Side-chain changes in a minibinder against ThiS

A phenylalanine near the C-terminus of the bacterial thiamine biosynthesis protein ThiS lies in the middle of the site addressed by this 82-residue minibinder. All complexes described here are models, and the binding outcomes are predicted from them rather than measured.

Target sequence: MEMKVNGSPVTAEDGITVSALLAQQGYPAARIAVEVNGSIVPKAQYDTFALHEADTVEIVCFMGGG

Starting binder: SPAEPGSEPFSEELFLELLRIGYFLVKEEGASEEELVRELSRRASPGQARVVRTLVLVIRQRVRAGVSLRAIAADFAPDAAQ

Structure prediction before any mutation:
Amino acid sequence: MEMKVNGSPVTAEDGITVSALLAQQGYPAARIAVEVNGSIVPKAQYDTFALHEADTVEIVCFMGGG
Amino acid sequence: SPAEPGSEPFSEELFLELLRIGYFLVKEEGASEEELVRELSRRASPGQARVVRTLVLVIRQRVRAGVSLRAIAADFAPDAAQ
């Protein structure tokens, strides 16, 4: 399936979790926020929040790695 | 992964400063999203505009959910001293 991540098309397995998407795209888990379809996904939900076709994902890093 | 305009990250010091200011404005002053974006942007650079917007959304969500400032800070800067 295809979704938008930070404005670019990304292909992934349907139902990929937020945590798995972050790993696939090389984002560090700490110091980031994830917005899906206009709503912030709390970090506690990263392992269970499923993504689907045409979802819009914004991944924002608040702080660099140190 | 492509860099979106306005995606320059904060220093940890700036992040914590913006978080404290934003938390106070929402919790004590009832600031709107637009007011928060305006106030936090004055303390950031244009290169950080997207990161400011996302921080504003996080602050408003967490304050509405009753999350304390300390707990919010721990989610994003767990090693930071206050």

That phenylalanine is target Phe62. In the starting model it meets the binder's Phe10 from the N-terminal loop, Phe15 from helix 1, Val51, Thr54, Leu55 and Val58 from helix 3, and Phe76 from helix 4. Each mutant is made from the template, meaning the best design so far, and is compared with it.

Arg50Glu yields a binder predicted to grip the target far less firmly than the template. The helix 3 arginine forms a salt bridge with target Glu58, whereas glutamate finds no lasting partner and probably repels that acid. Binder Glu4 also leaves target Asn6, and new contacts with target Ala30 and Arg31 do not compensate.

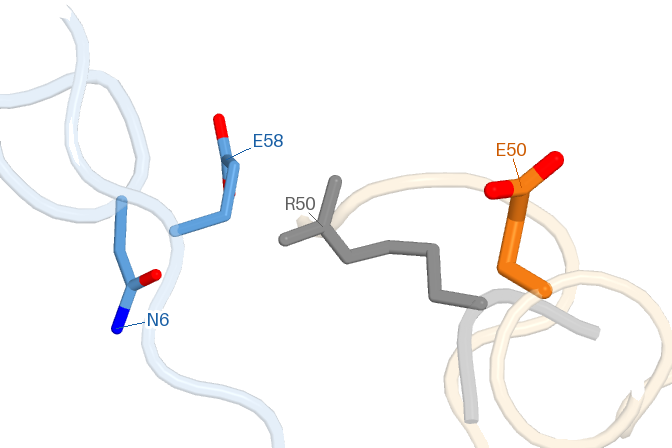
Arg50Glu beside target Asn6 and Glu58, with the old side chain gray, the new one orange and target residues blue. Each close-up shows one of several predicted models, with close polar atoms joined by dashes; a bond that most other predictions lack is treated as absent in the text.

In the presence of Asp79Glu, modeled binding appears unaffected. Neither acid at this loop position holds a steady contact with the target, so the extra methylene seems to matter little. The template keeps aspartate.

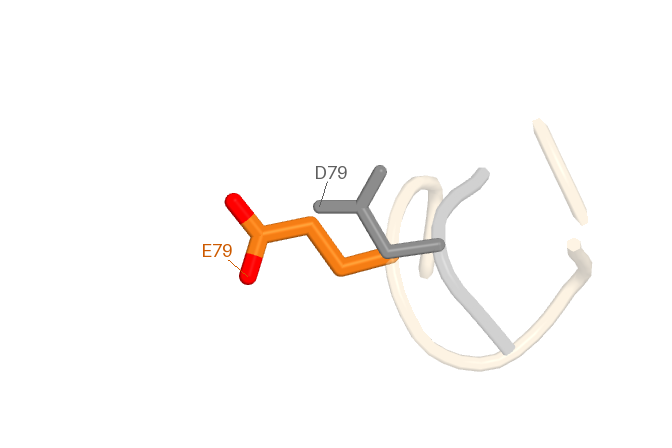
Asp79Glu, with no target residue near enough to draw.

With Phe15Tyr, binding is expected to decrease sharply. The helix 1 phenylalanine lies against target Phe62 and Met63, but the mutant cannot be placed reliably on the target. The added hydroxyl may lack room or a hydrogen-bond partner among these nonpolar side chains.

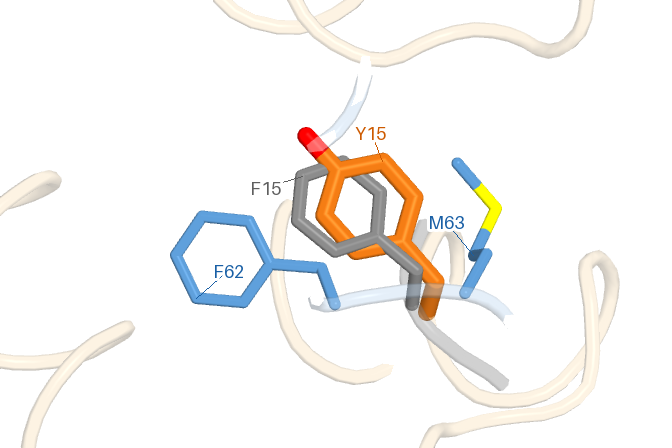
Phe15Tyr beside target Phe62 and Met63.

Judged against the template, the Thr54Ile mutant's predicted hold is firmer. Threonine on helix 3 touches target Val60 and Phe62. Isoleucine keeps both and reaches target Glu35, although binder Val51 loses Val60. Replacing a hydroxyl with more hydrocarbon probably suits this largely nonpolar patch. The mutant becomes the template.

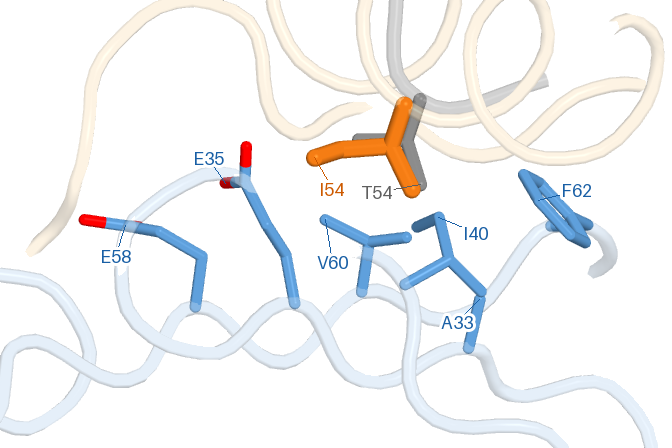
Thr54Ile among target Glu35, Val60, Phe62 and their neighbors.

Val58Ile sends predicted binding far down. Both side chains contact target Ile40 and Phe62 from helix 3, while binder Phe76 loses target Lys43. The contacts hardly explain so large a drop, though the extra carbon may crowd a space that valine already fills.

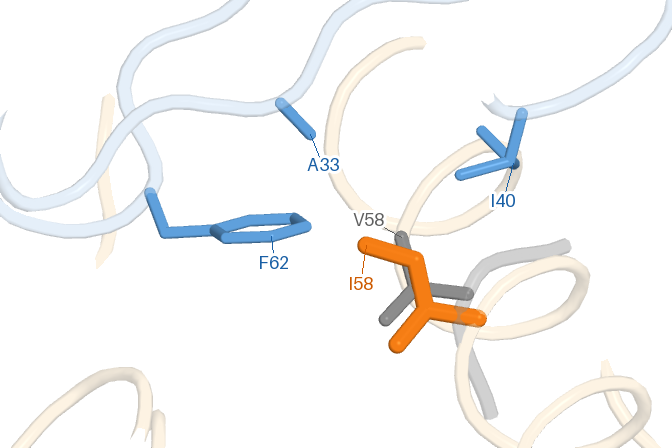
Val58Ile beside target Ala33, Ile40 and Phe62.

For Leu55Ile, the computed outcome is a steep decline. Leucine on helix 3 rests against target Phe62, and with isoleucine no dependable binding arrangement emerges. Since the two are isomers, the likely cause is shape, with the branch moved closer to the backbone.

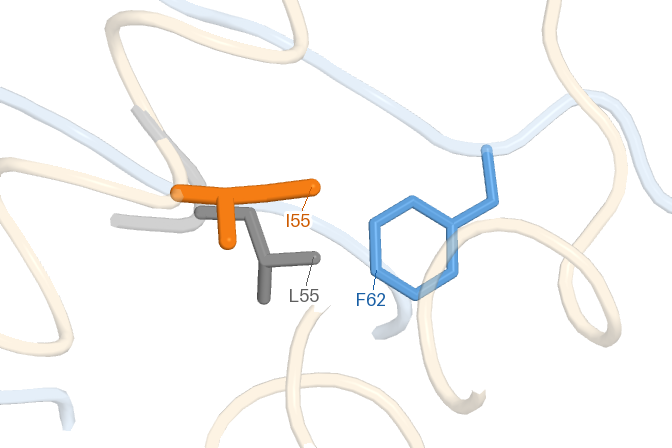
Leu55Ile beside target Phe62.

Phe10Arg gives a binder expected to grip much less firmly. The loop phenylalanine leans on target Phe62, and their backbones share a hydrogen bond. The mutant's placement is uncertain. Arginine could in principle make the same backbone bond, which suggests that the trouble is trading a ring for a flexible, charged group.

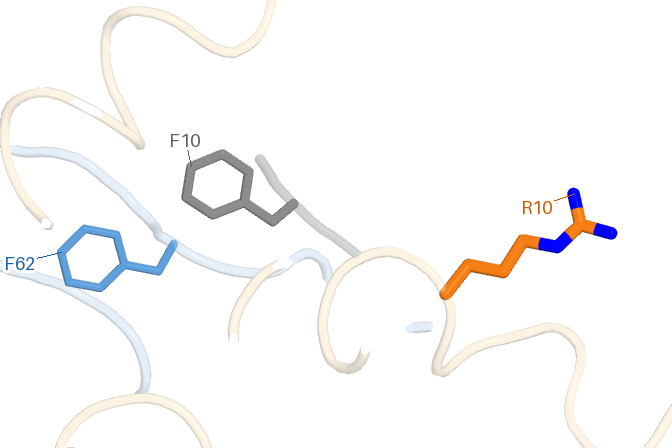
Phe10Arg laid onto the template's pose, beside target Phe62.

With Pro9Trp present, modeled binding appears diminished. The loop proline touches target Met63 and Gly64, and tryptophan extends this to Cys61 and Gly65. Binder Val51 regains target Val60, while binder Glu4 loses target Asn6. Proline's restraint on the loop may be worth more than the added surface.

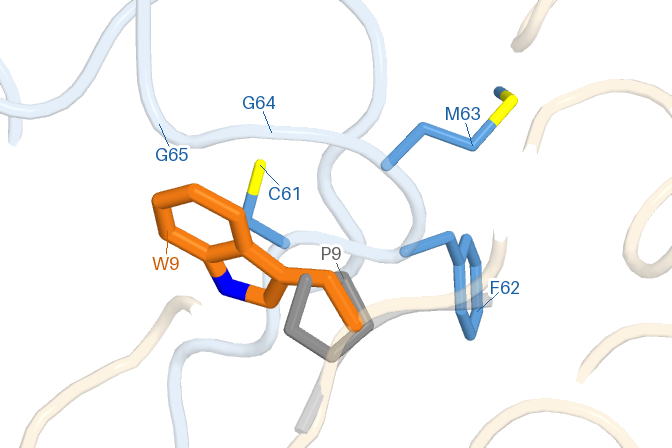
Pro9Trp along target Cys61 through Gly65.

With Phe76Val, binding is expected to decrease relative to the template. The helix 4 ring spans target Arg31, Lys43 and Phe62, but valine reaches only Phe62, with which binder Val58 loses contact. The smaller side chain probably leaves this part of the interface underfilled.

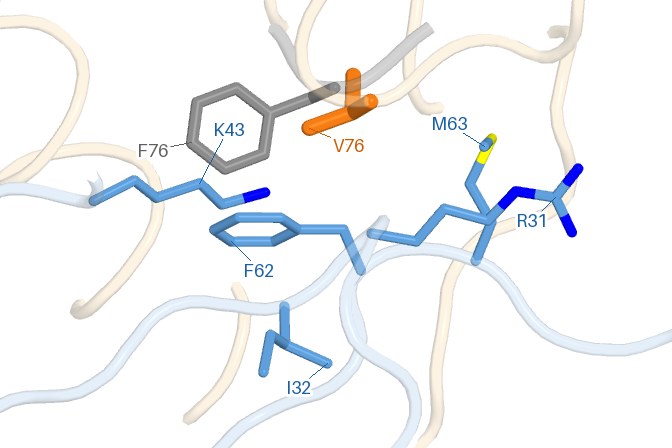
Phe76Val among target Arg31, Ile32, Lys43, Phe62 and Met63.

The Phe15Leu mutant's predicted hold is looser than the template's. Leucine still meets target Phe62 and Met63, though binder Phe76 parts from target Lys43. An aliphatic group seems to be only a partial substitute for the broad aromatic face.

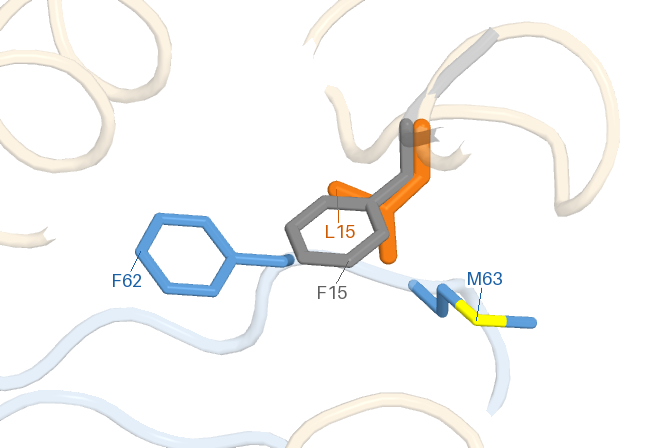
Phe15Leu beside target Phe62 and Met63.

Pro9Ile moves predicted binding down. Isoleucine keeps target Met63 and Gly64 and adds Cys61 and Phe62, while binder Val51 regains target Val60. As with tryptophan, wider contact brings no benefit, consistent with proline helping to shape the loop.

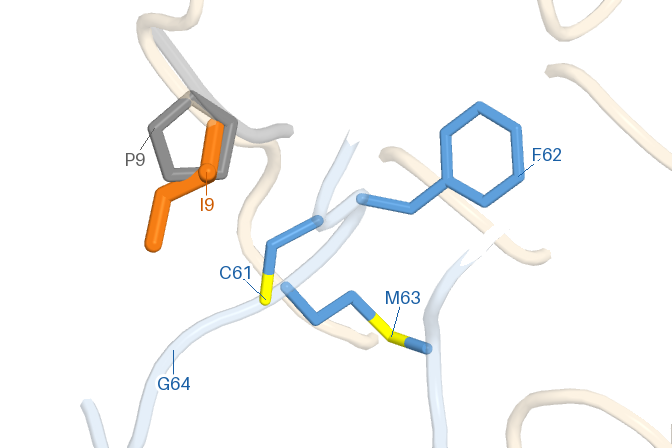
Pro9Ile along target Cys61 through Gly64.

For Phe15Ile, the computed outcome is a large decline. Isoleucine retains target Phe62 but loses Met63, and the binder shifts position. Its Glu12 gains a salt bridge with target Arg31, while its Glu4 and Pro9 lose their contacts. Branching near the backbone apparently fits here even less well than leucine's shape.

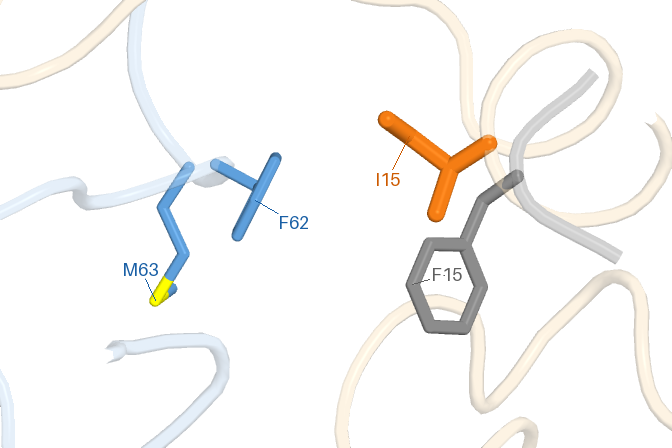
Phe15Ile beside target Phe62 and Met63.

Val51His yields a binder predicted to grip about as firmly as the template. Valine on helix 3 touches target Phe62, and histidine adds target Val60 and a hydrogen bond to the Cys61 backbone. Binder Pro78 gains target Arg31 as binder Phe76 loses target Lys43. Gains and costs may cancel, and the change is not kept.

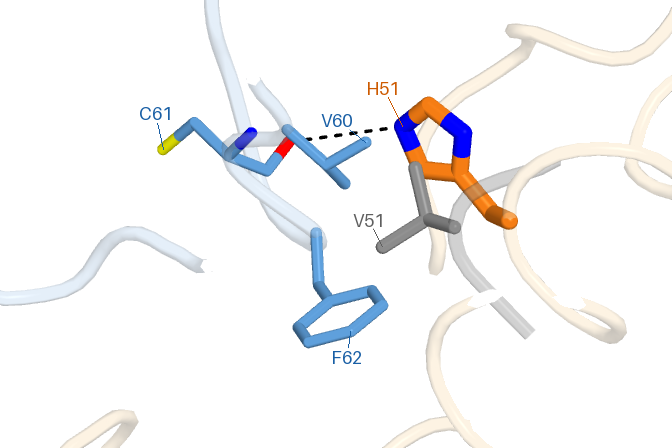
Val51His beside target Val60, Cys61 and Phe62.

In the presence of Glu4Arg, modeled binding appears enhanced. This loop position keeps its contact with target Asn6 and gains a salt bridge with target Glu58. A positive charge probably suits that acid, mirroring the result at binder position 50. This mutant, which also carries Thr54Ile, becomes the template.

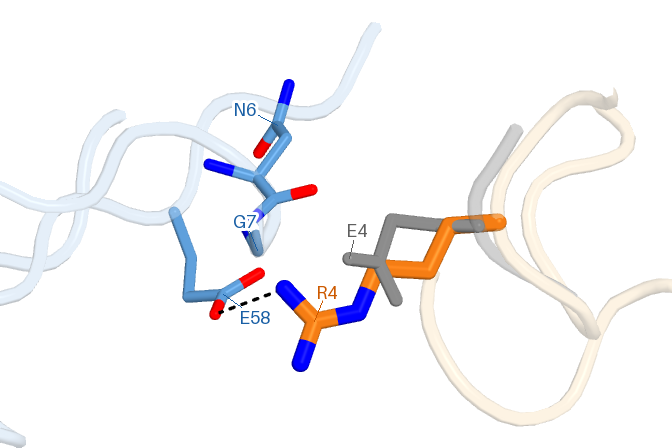
Glu4Arg beside target Asn6, Gly7 and Glu58.

With Ala77Phe, binding is expected to fall greatly. Alanine, in the loop after helix 4, sits against target Met63, and the mutant has no convincing docked position. There is probably too little room for a ring.

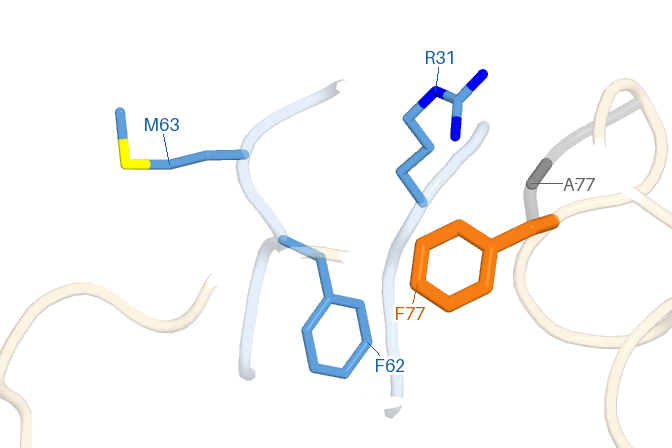
Ala77Phe beside target Arg31, Phe62 and Met63.

Judged against the current template, Asp79Glu leaves the predicted hold neither firmer nor looser. Again neither side chain engages the target steadily, and aspartate stays.

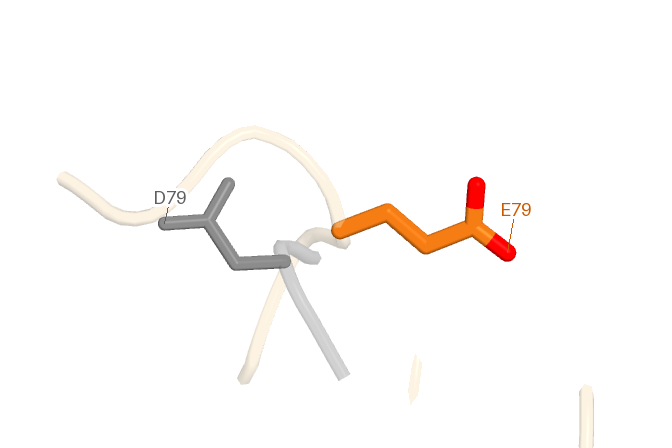
Asp79Glu, with no target residue within drawing range.

Gln61His takes predicted binding down. The helix 3 glutamine hydrogen-bonds to the backbone of target Ile40 and lies against Ile40 and Pro42, whereas histidine only grazes them. Its ring presumably cannot put a donor where the flexible amide does.

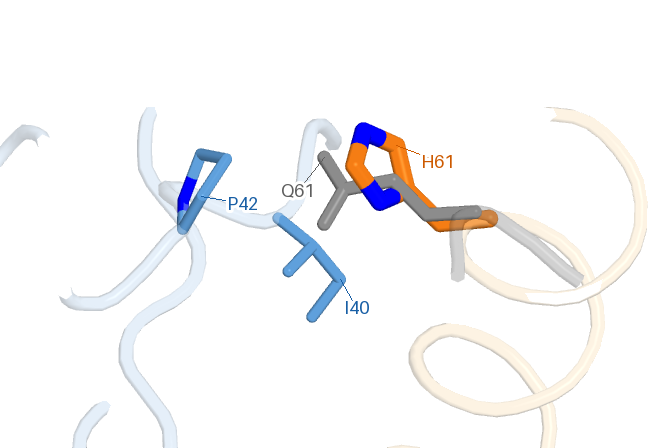
Gln61His beside target Ile40 and Pro42.

For Leu57Tyr, the computed outcome is a severe decline. Leucine on helix 3 covers target Glu35 and Ile40, but tyrosine gives no trustworthy model of the complex. The longer, rigid side chain may not fit against this surface.

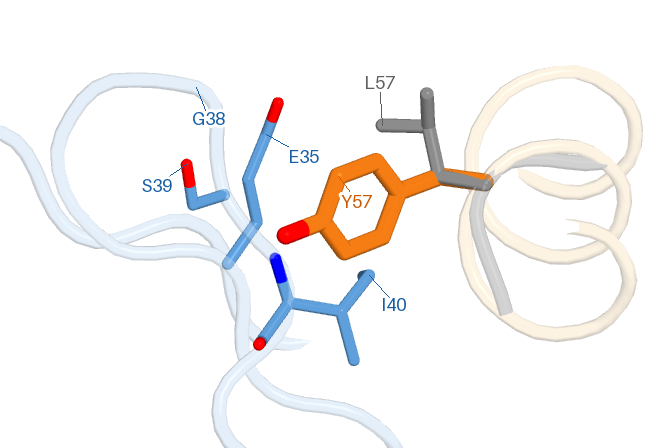
Leu57Tyr laid onto the template's pose, beside target Glu35, Gly38, Ser39 and Ile40.

Phe76Tyr yields a binder predicted to grip more firmly. The ring keeps target Lys43 and Phe62 and exchanges Arg31 for Ile32 and Ala33. Binder Asp79 now forms a salt bridge with target Arg31, while binder Arg50 loses a hydrogen bond to the backbone of target Ile59. The hydroxyl has no evident bonding partner, so the benefit may come from the reseated ring and the new ion pair. The change is kept.

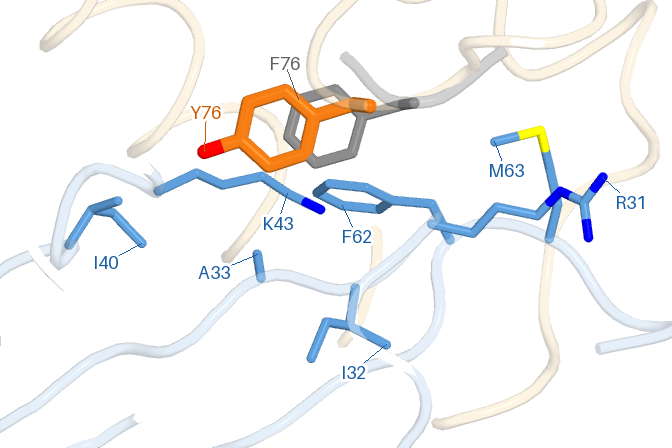
Phe76Tyr among target Arg31, Ile32, Ala33, Lys43, Phe62 and their neighbors.

The best design overall is Glu4Arg/Thr54Ile/Phe76Tyr, which has a confidently modeled interface and is predicted to bind far better than the starting binder.

Final binder: SPARPGSEPFSEELFLELLRIGYFLVKEEGASEEELVRELSRRASPGQARVVRILVLVIRQRVRAGVSLRAIAADYAPDAAQ

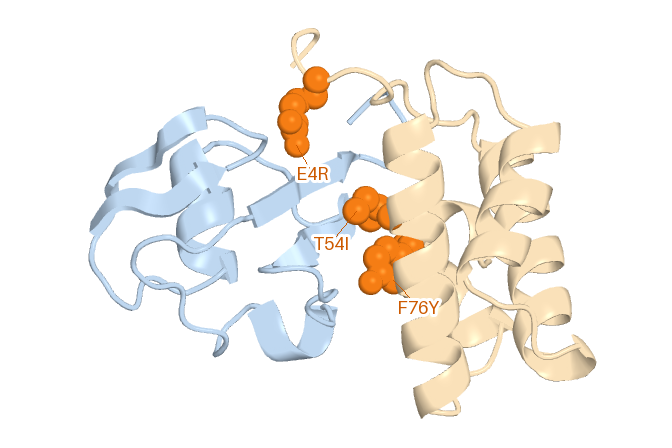
The whole final complex, with the target pale blue, the binder pale orange and the side chains of Glu4Arg/Thr54Ile/Phe76Tyr as orange spheres.

The predictions favor a closely fitted, mostly nonpolar shell around target Phe62. The binder supplies it with rings at Phe10, Phe15 and Tyr76 and aliphatic side chains at Ile54, Leu55 and Val58, while its Leu57 covers target Ile40. Beside target Met63, the models prefer the binder's rigid Pro9 and small Ala77. Binder position 51 is more forgiving and accepts histidine.

Around that core, they favor binder arginines at 4 and 50 facing target Glu58, and binder Gln61 bonding to the backbone of target Ile40. Binder Asp79 pairs with target Arg31 once Tyr76 is present. The changes to avoid are an acid facing target Glu58, arginine at binder position 10, extra bulk at 57, 58 or 77, loss of the proline at 9 or the ring at 76, and even conservative swaps at 15 or 55.